# Designing a minibinder against CbtA

The target is the bacterial toxin CbtA.

Target sequence: MQTLPLTPQRTASSCPSPVEIWQKMLTHLLEQHYGLTLSDTPFSNEITIREHIDAGISLSDAVNFLVEKYELVRTDQPGFTTMEQSPFITPIDILRARQATGLMKRCGYKVVSDITRGKMSRLDQHH

Starting binder sequence: SLYEEGYRFFERIKERYGVNSPRLVRLFEDFAEKAEGTSDPEEARRLLRRFRNKIVLEAERAQ

Computed backbone of the complex, before any changes:
Amino acid sequence: MQTLPLTPQRTASSCPSPVEIWQKMLTHLLEQHYGLTLSDTPFSNEITIREHIDAGISLSDAVNFLVEKYELVRTDQPGFTTMEQSPFITPIDILRARQATGLMKRCGYKVVSDITRGKMSRLDQHH
Amino acid sequence: SLYEEGYRFFERIKERYGVNSPRLVRLFEDFAEKAEGTSDPEEARRLLRRFRNKIVLEAERAQ
Repeated sequence: MQTLPLTPQRTASSCPSPVEIWQKMLTHLLEQHYGLTLSDTPFSNEITIREHIDAGISLSDAVNFLVEKYELVRTDQPGFTTMEQSPFITPIDILRARQATGLMKRCGYKVVSDITRGKMSRLDQHH
Repeated sequence: SLYEEGYRFFERIKERYGVNSPRLVRLFEDFAEKAEGTSDPEEARRLLRRFRNKIVLEAERAQ
């Protein structure tokens, strides 16, 4: 006796796609540290994000390329410190963004860490 | 002054990118209005930094 599931063939996941993970992380990083929206940058284009992911570029390197190219400045550092901080995104910024976006609750730490560090190949294998 | 810093940067970006557009002018005017309404030096500095980032990216897009 044959049974036909209503929508059986699709492997649904509650974890966002790698592009969506990048969009959420970039939105947080750009707004918190540079006062920018995603649409202010080339990353408003999903194809651009996909190209970075496929190239194995880490999220911090992607942002820091923009920071260097356009001489962006941090909006979240006091102007009074004599120990001028680098304008670049740091590993601590990435860690805080992973927590603030809630992505680790949806995907687990390994998936989010691998995607944001440019280690995509194991994610594509559904593990 | 904050206004003068913002204006100088605005003119430099227009010259560097070879652009002048209504969007660039609106970004500067928005900055200037907010800068005039701010008495907190830290917020004023944050406004300038946000403006600098936005104007560079908009100039690149307009180029």

Every structure and binding effect described here is a computational prediction, not a measurement.

## 1. Position 42

Is the glutamate 42 to aspartate variant predicted to be the better binder? Yes, and it becomes the best design so far. On the binder's third helix, Glu42 grazes target Pro78 and Gly79, whereas the shorter Asp42 makes no lasting contact. Binder Lys54 gains packing against target Leu36, which may account for the improvement.

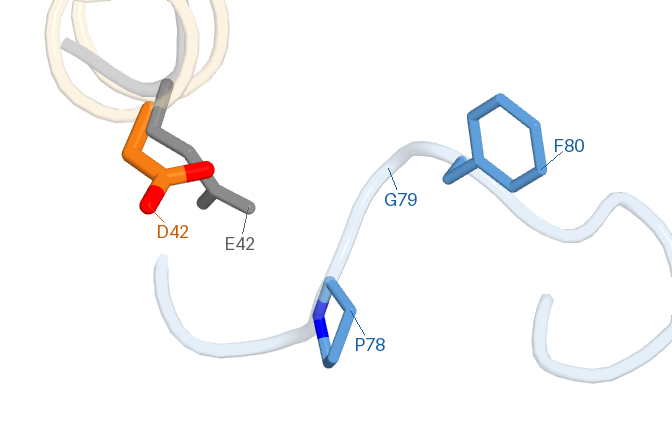
Glutamate 42 to aspartate, with the old side chain gray, the new one orange, and target Pro78, Gly79 and Phe80 blue. Dashes in these pictures mark polar contacts in a single prediction; a bond that most other predictions lack is treated as absent in the text.

## 2. Positions 7, 18 and 42

Does predicted binding go up, go down or stay flat with tyrosine 7 to arginine, glycine 18 to glutamine and aspartate 42 to glutamate? Up, and all three are carried forward. Position 7, in the first helix, and position 18, in a loop, engage the target neither before nor after. The restored Glu42 again brushes target Pro78 and Gly79. These contacts do not explain the gain.

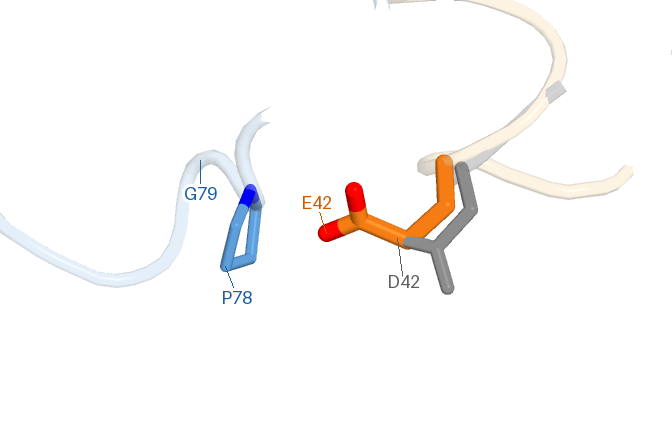
Aspartate 42 to glutamate, beside target Pro78 and Gly79.

## 3. Positions 42, 52, 57 and 60

Is combining glutamate 42 to aspartate, arginine 52 to phenylalanine, leucine 57 to proline and glutamate 60 to arginine a predicted downgrade? Yes, a large one. Leu57 rests against target Leu36, Asp40, Tyr70 and Leu72, while proline keeps only Tyr70. Arg60 adds contact with target Lys69, but positions 42 and 52 lose their faint contacts and the binder shifts. Proline may distort the third helix, which holds all four substitutions, though its effect is not isolated.

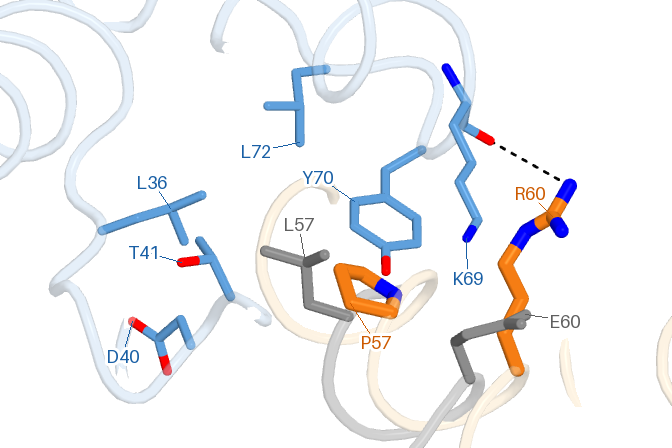
Leucine 57 to proline and glutamate 60 to arginine, near target Leu36, Asp40, Lys69, Tyr70 and Leu72.

## 4. Positions 42, 52, 54 and 60

Do glutamate 42 to aspartate, arginine 52 to phenylalanine, lysine 54 to threonine and glutamate 60 to valine impair modelled binding? Yes, severely. Thr54 preserves packing with target Leu36 but cannot replace lysine's salt bridge to target Asp40. Val60 still meets target Tyr70, while the light contacts at 42 and 52 disappear. The missing bridge is plausibly part of the cost.

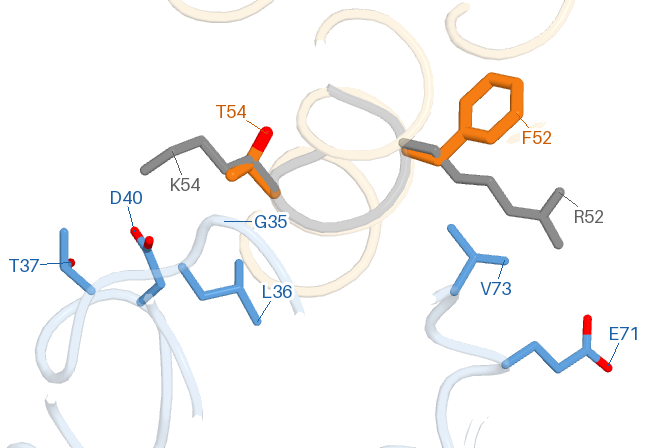
Lysine 54 to threonine and arginine 52 to phenylalanine, near target Leu36, Asp40 and Val73.

## 5. Position 53

Is the asparagine 53 to phenylalanine variant a weaker or stronger partner? Far weaker, the prediction suggests. Midway along the third helix, Asn53 hydrogen-bonds to the target backbone at Tyr34 and Val73 and nestles against target Leu36 and Leu72. With phenylalanine, the binder cannot be placed reliably. The ring cannot form those bonds and is probably too bulky for the site.

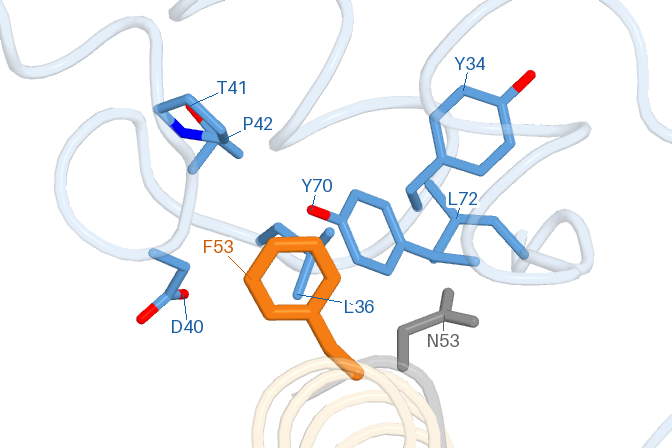
Asparagine 53 to phenylalanine, among target Tyr34, Leu36, Tyr70 and Leu72.

## 6. Position 37

What affinity change is expected from glycine 37 to alanine? None to speak of, so it is not kept. Alanine generally suits helices, but neither residue engages the target from this second-helix position. Elsewhere, binder Glu42 picks up target Phe80 as binder Leu57 lets go of target Leu72.

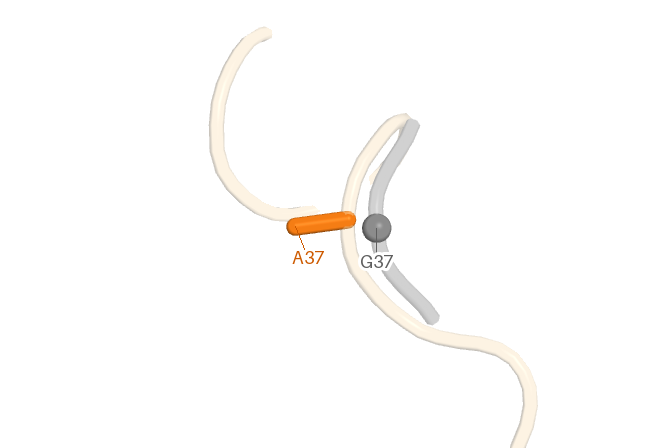
Glycine 37 to alanine, with no target residue close enough to draw.

## 7. Position 55

Is the isoleucine 55 to alanine variant predicted to bind better? No, about equally, and the best design so far stands. Although it lies on the third helix, position 55 has no stable target contact with either side chain. Binder Arg61 loses its hydrogen bond to the backbone of target Ser39, suggesting that this bond is dispensable.

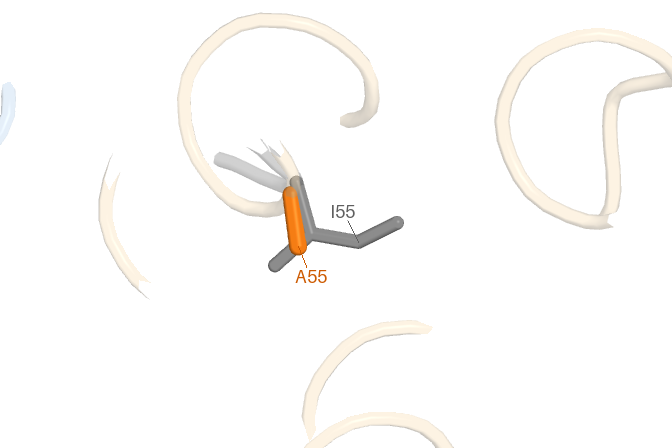
Isoleucine 55 to alanine, with no target residue near enough to show.

## 8. Positions 16, 52 and 61

Is predicted binding up, down or flat after arginine 16 to glutamate, arginine 52 to tyrosine and arginine 61 to glycine? Sharply down. Arg16, on the first helix, forms a salt bridge with target Glu71; glutamate breaks it and may be repelled. Tyr52 loses a glancing contact with target Val73, and Gly61 loses bonds to the target backbone at Ser39 and Asp40. Binder Lys54 and Val56 also lose packing, so several causes are possible.

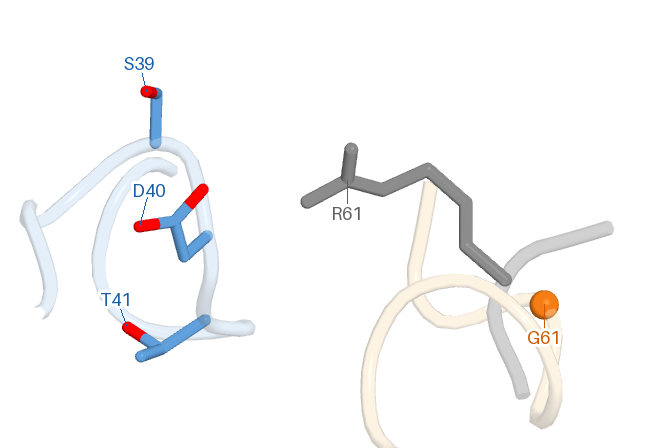
Arginine 61 to glycine, beside target Ser39, Asp40 and Thr41.

## 9. Position 54

Should lysine 54 to valine be considered a downgrade? Yes, it is predicted to bind less well. Valine still lies against target Leu36, but the salt bridge to target Asp40 is gone. Because the substitution comes alone, it suggests that this position needs a positive charge as well as packing.

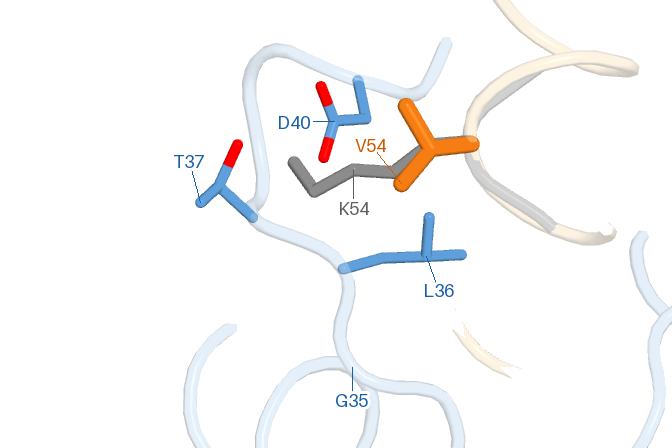
Lysine 54 to valine, near target Leu36 and Asp40.

## 10. Positions 16, 45, 53 and 61

Do arginine 16 to histidine, arginine 45 to asparagine, asparagine 53 to phenylalanine and arginine 61 to asparagine impair predicted binding? Yes, greatly. The three arginines previously reach target Glu71, Gly79 and the Ser39–Asp40 backbone, respectively. The variant has no dependable bound arrangement, so its contacts are unknown. Phe53 causes the same problem alone and could be sufficient here.

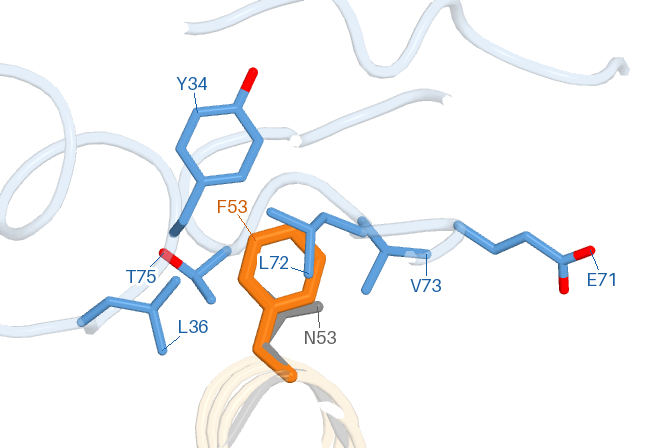
Asparagine 53 to phenylalanine, with the variant overlaid on the earlier design's pose, near target Tyr34, Leu36, Leu72 and Val73.

## 11. Positions 16, 42, 45 and 56

Do arginine 16 to glutamate, glutamate 42 to serine, arginine 45 to glutamate and valine 56 to serine make a weaker or stronger partner? A much weaker one, as modelled. The bridge to target Glu71 disappears, positions 42 and 45 leave the target loop around Gly79, and Ser56 only skims target Tyr70, where valine packs. Both charge reversal and lost hydrophobic contact may contribute.

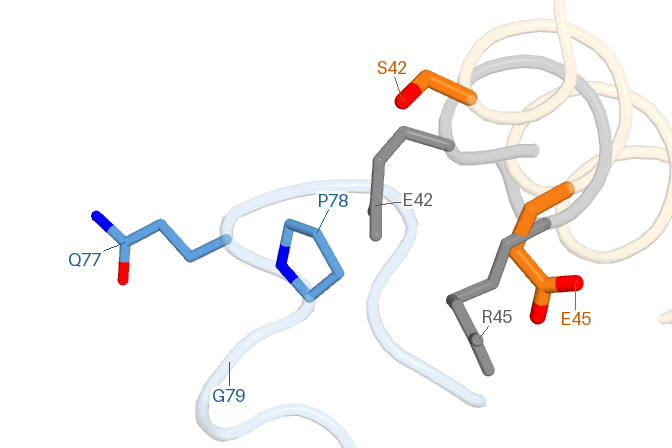
Arginine 45 to glutamate and glutamate 42 to serine, beside target Gln77, Pro78 and Gly79.

## 12. Positions 33, 37, 55 and 60

What affinity change is expected from glutamate 33 to arginine, glycine 37 to alanine, isoleucine 55 to alanine and glutamate 60 to aspartate? An increase, making this the best design so far. Asp60 keeps glutamate's packing against target Tyr70 and adds a hydrogen bond to it, perhaps because the shorter chain places its carboxylate better. Binder Arg23, on the second helix, gains a salt bridge to target Asp40.

Positions 33, 37 and 55 remain out of steady contact. Each alanine makes little difference alone, which points toward Asp60, although Arg33 or a combined effect cannot be excluded.

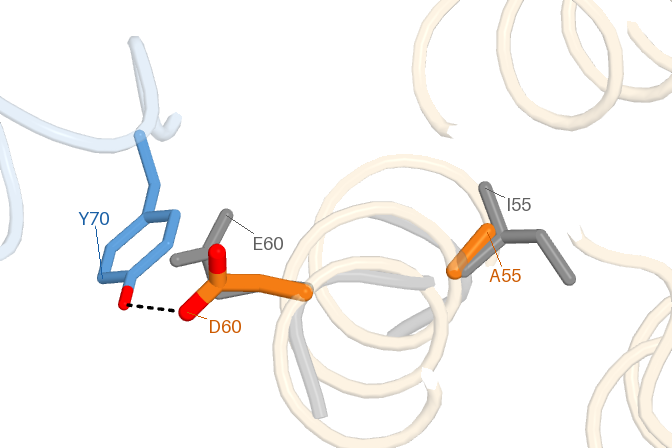
Glutamate 60 to aspartate and isoleucine 55 to alanine, with target Tyr70.

## 13. Positions 17, 46 and 60

Are tyrosine 17 to arginine, arginine 46 to aspartate and aspartate 60 to glutamine predicted to give a better binder? No, a far worse one. Gln60 touches target Tyr70 without the hydrogen bond, and Asp46 scarcely reaches target Thr75, where arginine packs. These losses may outweigh new contacts from binder Arg49, Arg50 and Arg52. Position 17, in the first helix, has no lasting target contact either way.

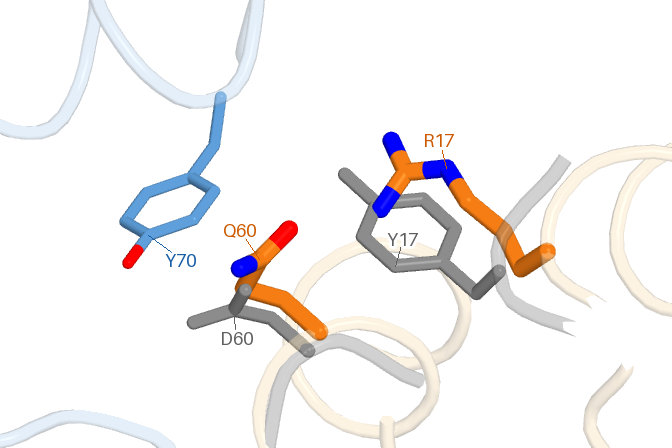
Aspartate 60 to glutamine and tyrosine 17 to arginine, with target Tyr70.

## 14. Positions 17, 42 and 52

Does computed binding rise, fall or stay flat with tyrosine 17 to proline, glutamate 42 to lysine and arginine 52 to lysine? It falls. The lysines give up only marginal contacts with target Pro78, Gly79 and Val73, and binder Arg45 gains a bond to the target backbone, so the contacts explain little. Proline, which does not engage the target, might unsettle the first helix.

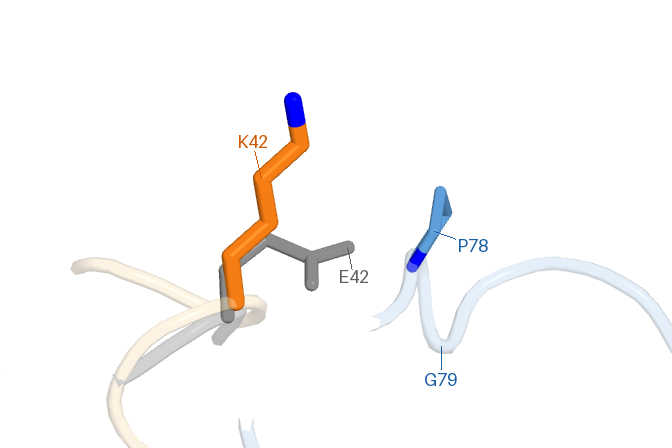
Glutamate 42 to lysine, beside target Pro78 and Gly79.

## 15. Positions 50, 52, 57 and 60

Do arginine 50 to glutamate, arginine 52 to methionine, leucine 57 to alanine and aspartate 60 to alanine amount to a predicted downgrade? Yes, a steep one. Glu50 stays against target Gly35, and Met52 loses only a faint contact. Both alanines still meet target Tyr70, but Ala57 no longer reaches target Leu36 or Asp40, and Ala60 lacks the hydrogen bond. Trimming these two side chains probably contributes.

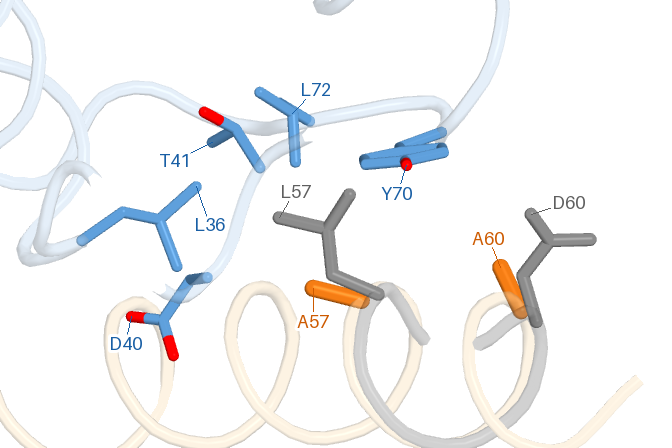
Leucine 57 to alanine and aspartate 60 to alanine, near target Leu36, Asp40 and Tyr70.

## 16. Positions 46, 49, 50 and 54

Do arginine 46 to lysine, arginine 49 to leucine, arginine 50 to phenylalanine and lysine 54 to glycine impair modelled binding? Yes, badly. Lys46 only brushes target Thr75, although Phe50 gains packing there. Leu49 retains packing with target Val73 and Thr75 but loses the hydrogen bond to the backbone of target Arg74. Gly54 gives up the bridge to target Asp40 and most contact with target Leu36, a likely cost given the earlier substitutions at 54.

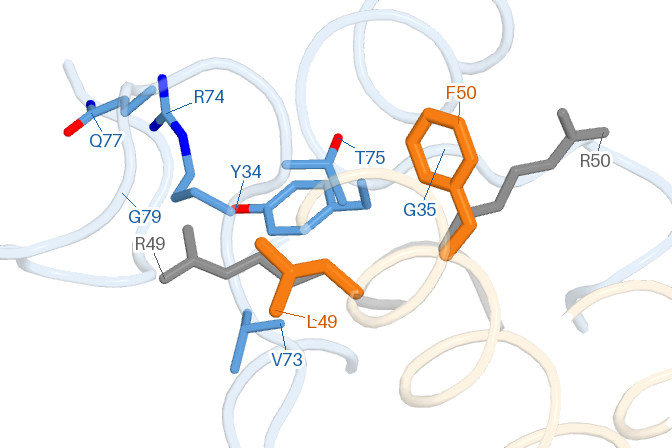
Arginine 49 to leucine and arginine 50 to phenylalanine, near target Gly35, Val73, Arg74 and Thr75.

## What the target wants

Variant 12 is the best overall, predicted to bind far better than the starting design. It carries tyrosine 7 to arginine, glycine 18 to glutamine, glutamate 33 to arginine, glycine 37 to alanine, isoleucine 55 to alanine and glutamate 60 to aspartate.

Final sequence: SLYEEGRRFFERIKERYQVNSPRLVRLFEDFARKAEATSDPEEARRLLRRFRNKAVLEADRAQ

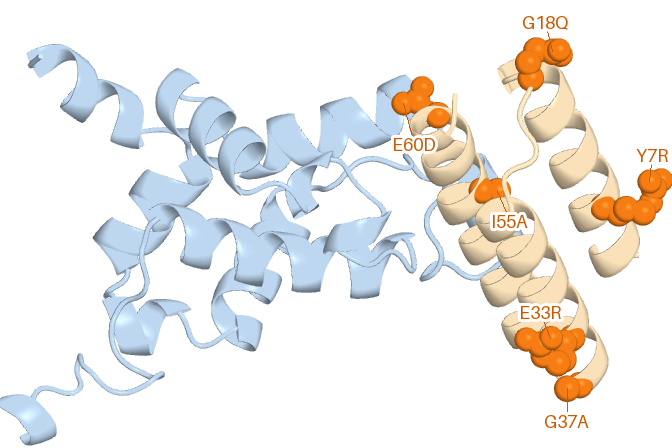
The final complex, with the target pale blue, the binder pale orange and side chains that differ from the start as orange spheres.

The binder's third helix carries most of this confidently modelled interface. The predictions favor a compact amide at 53 and arginine at 49, both bonding to the target backbone, with Arg45, Arg46 and Arg50 lying against target loops. They favor hydrophobic Val56 and Leu57 against target Tyr70, with leucine also reaching target Leu36, and a short hydrogen-bonding aspartate at 60. Positive charge suits target Asp40, supplied by binder Lys54 and Arg23.

The predictions most directly disfavor a bulky ring at 53 and loss of charge at 54. Judging only from combined substitutions, they also discourage acidic residues at 16, 45 or 46, smaller side chains at 56 or 57, and proline within the helices.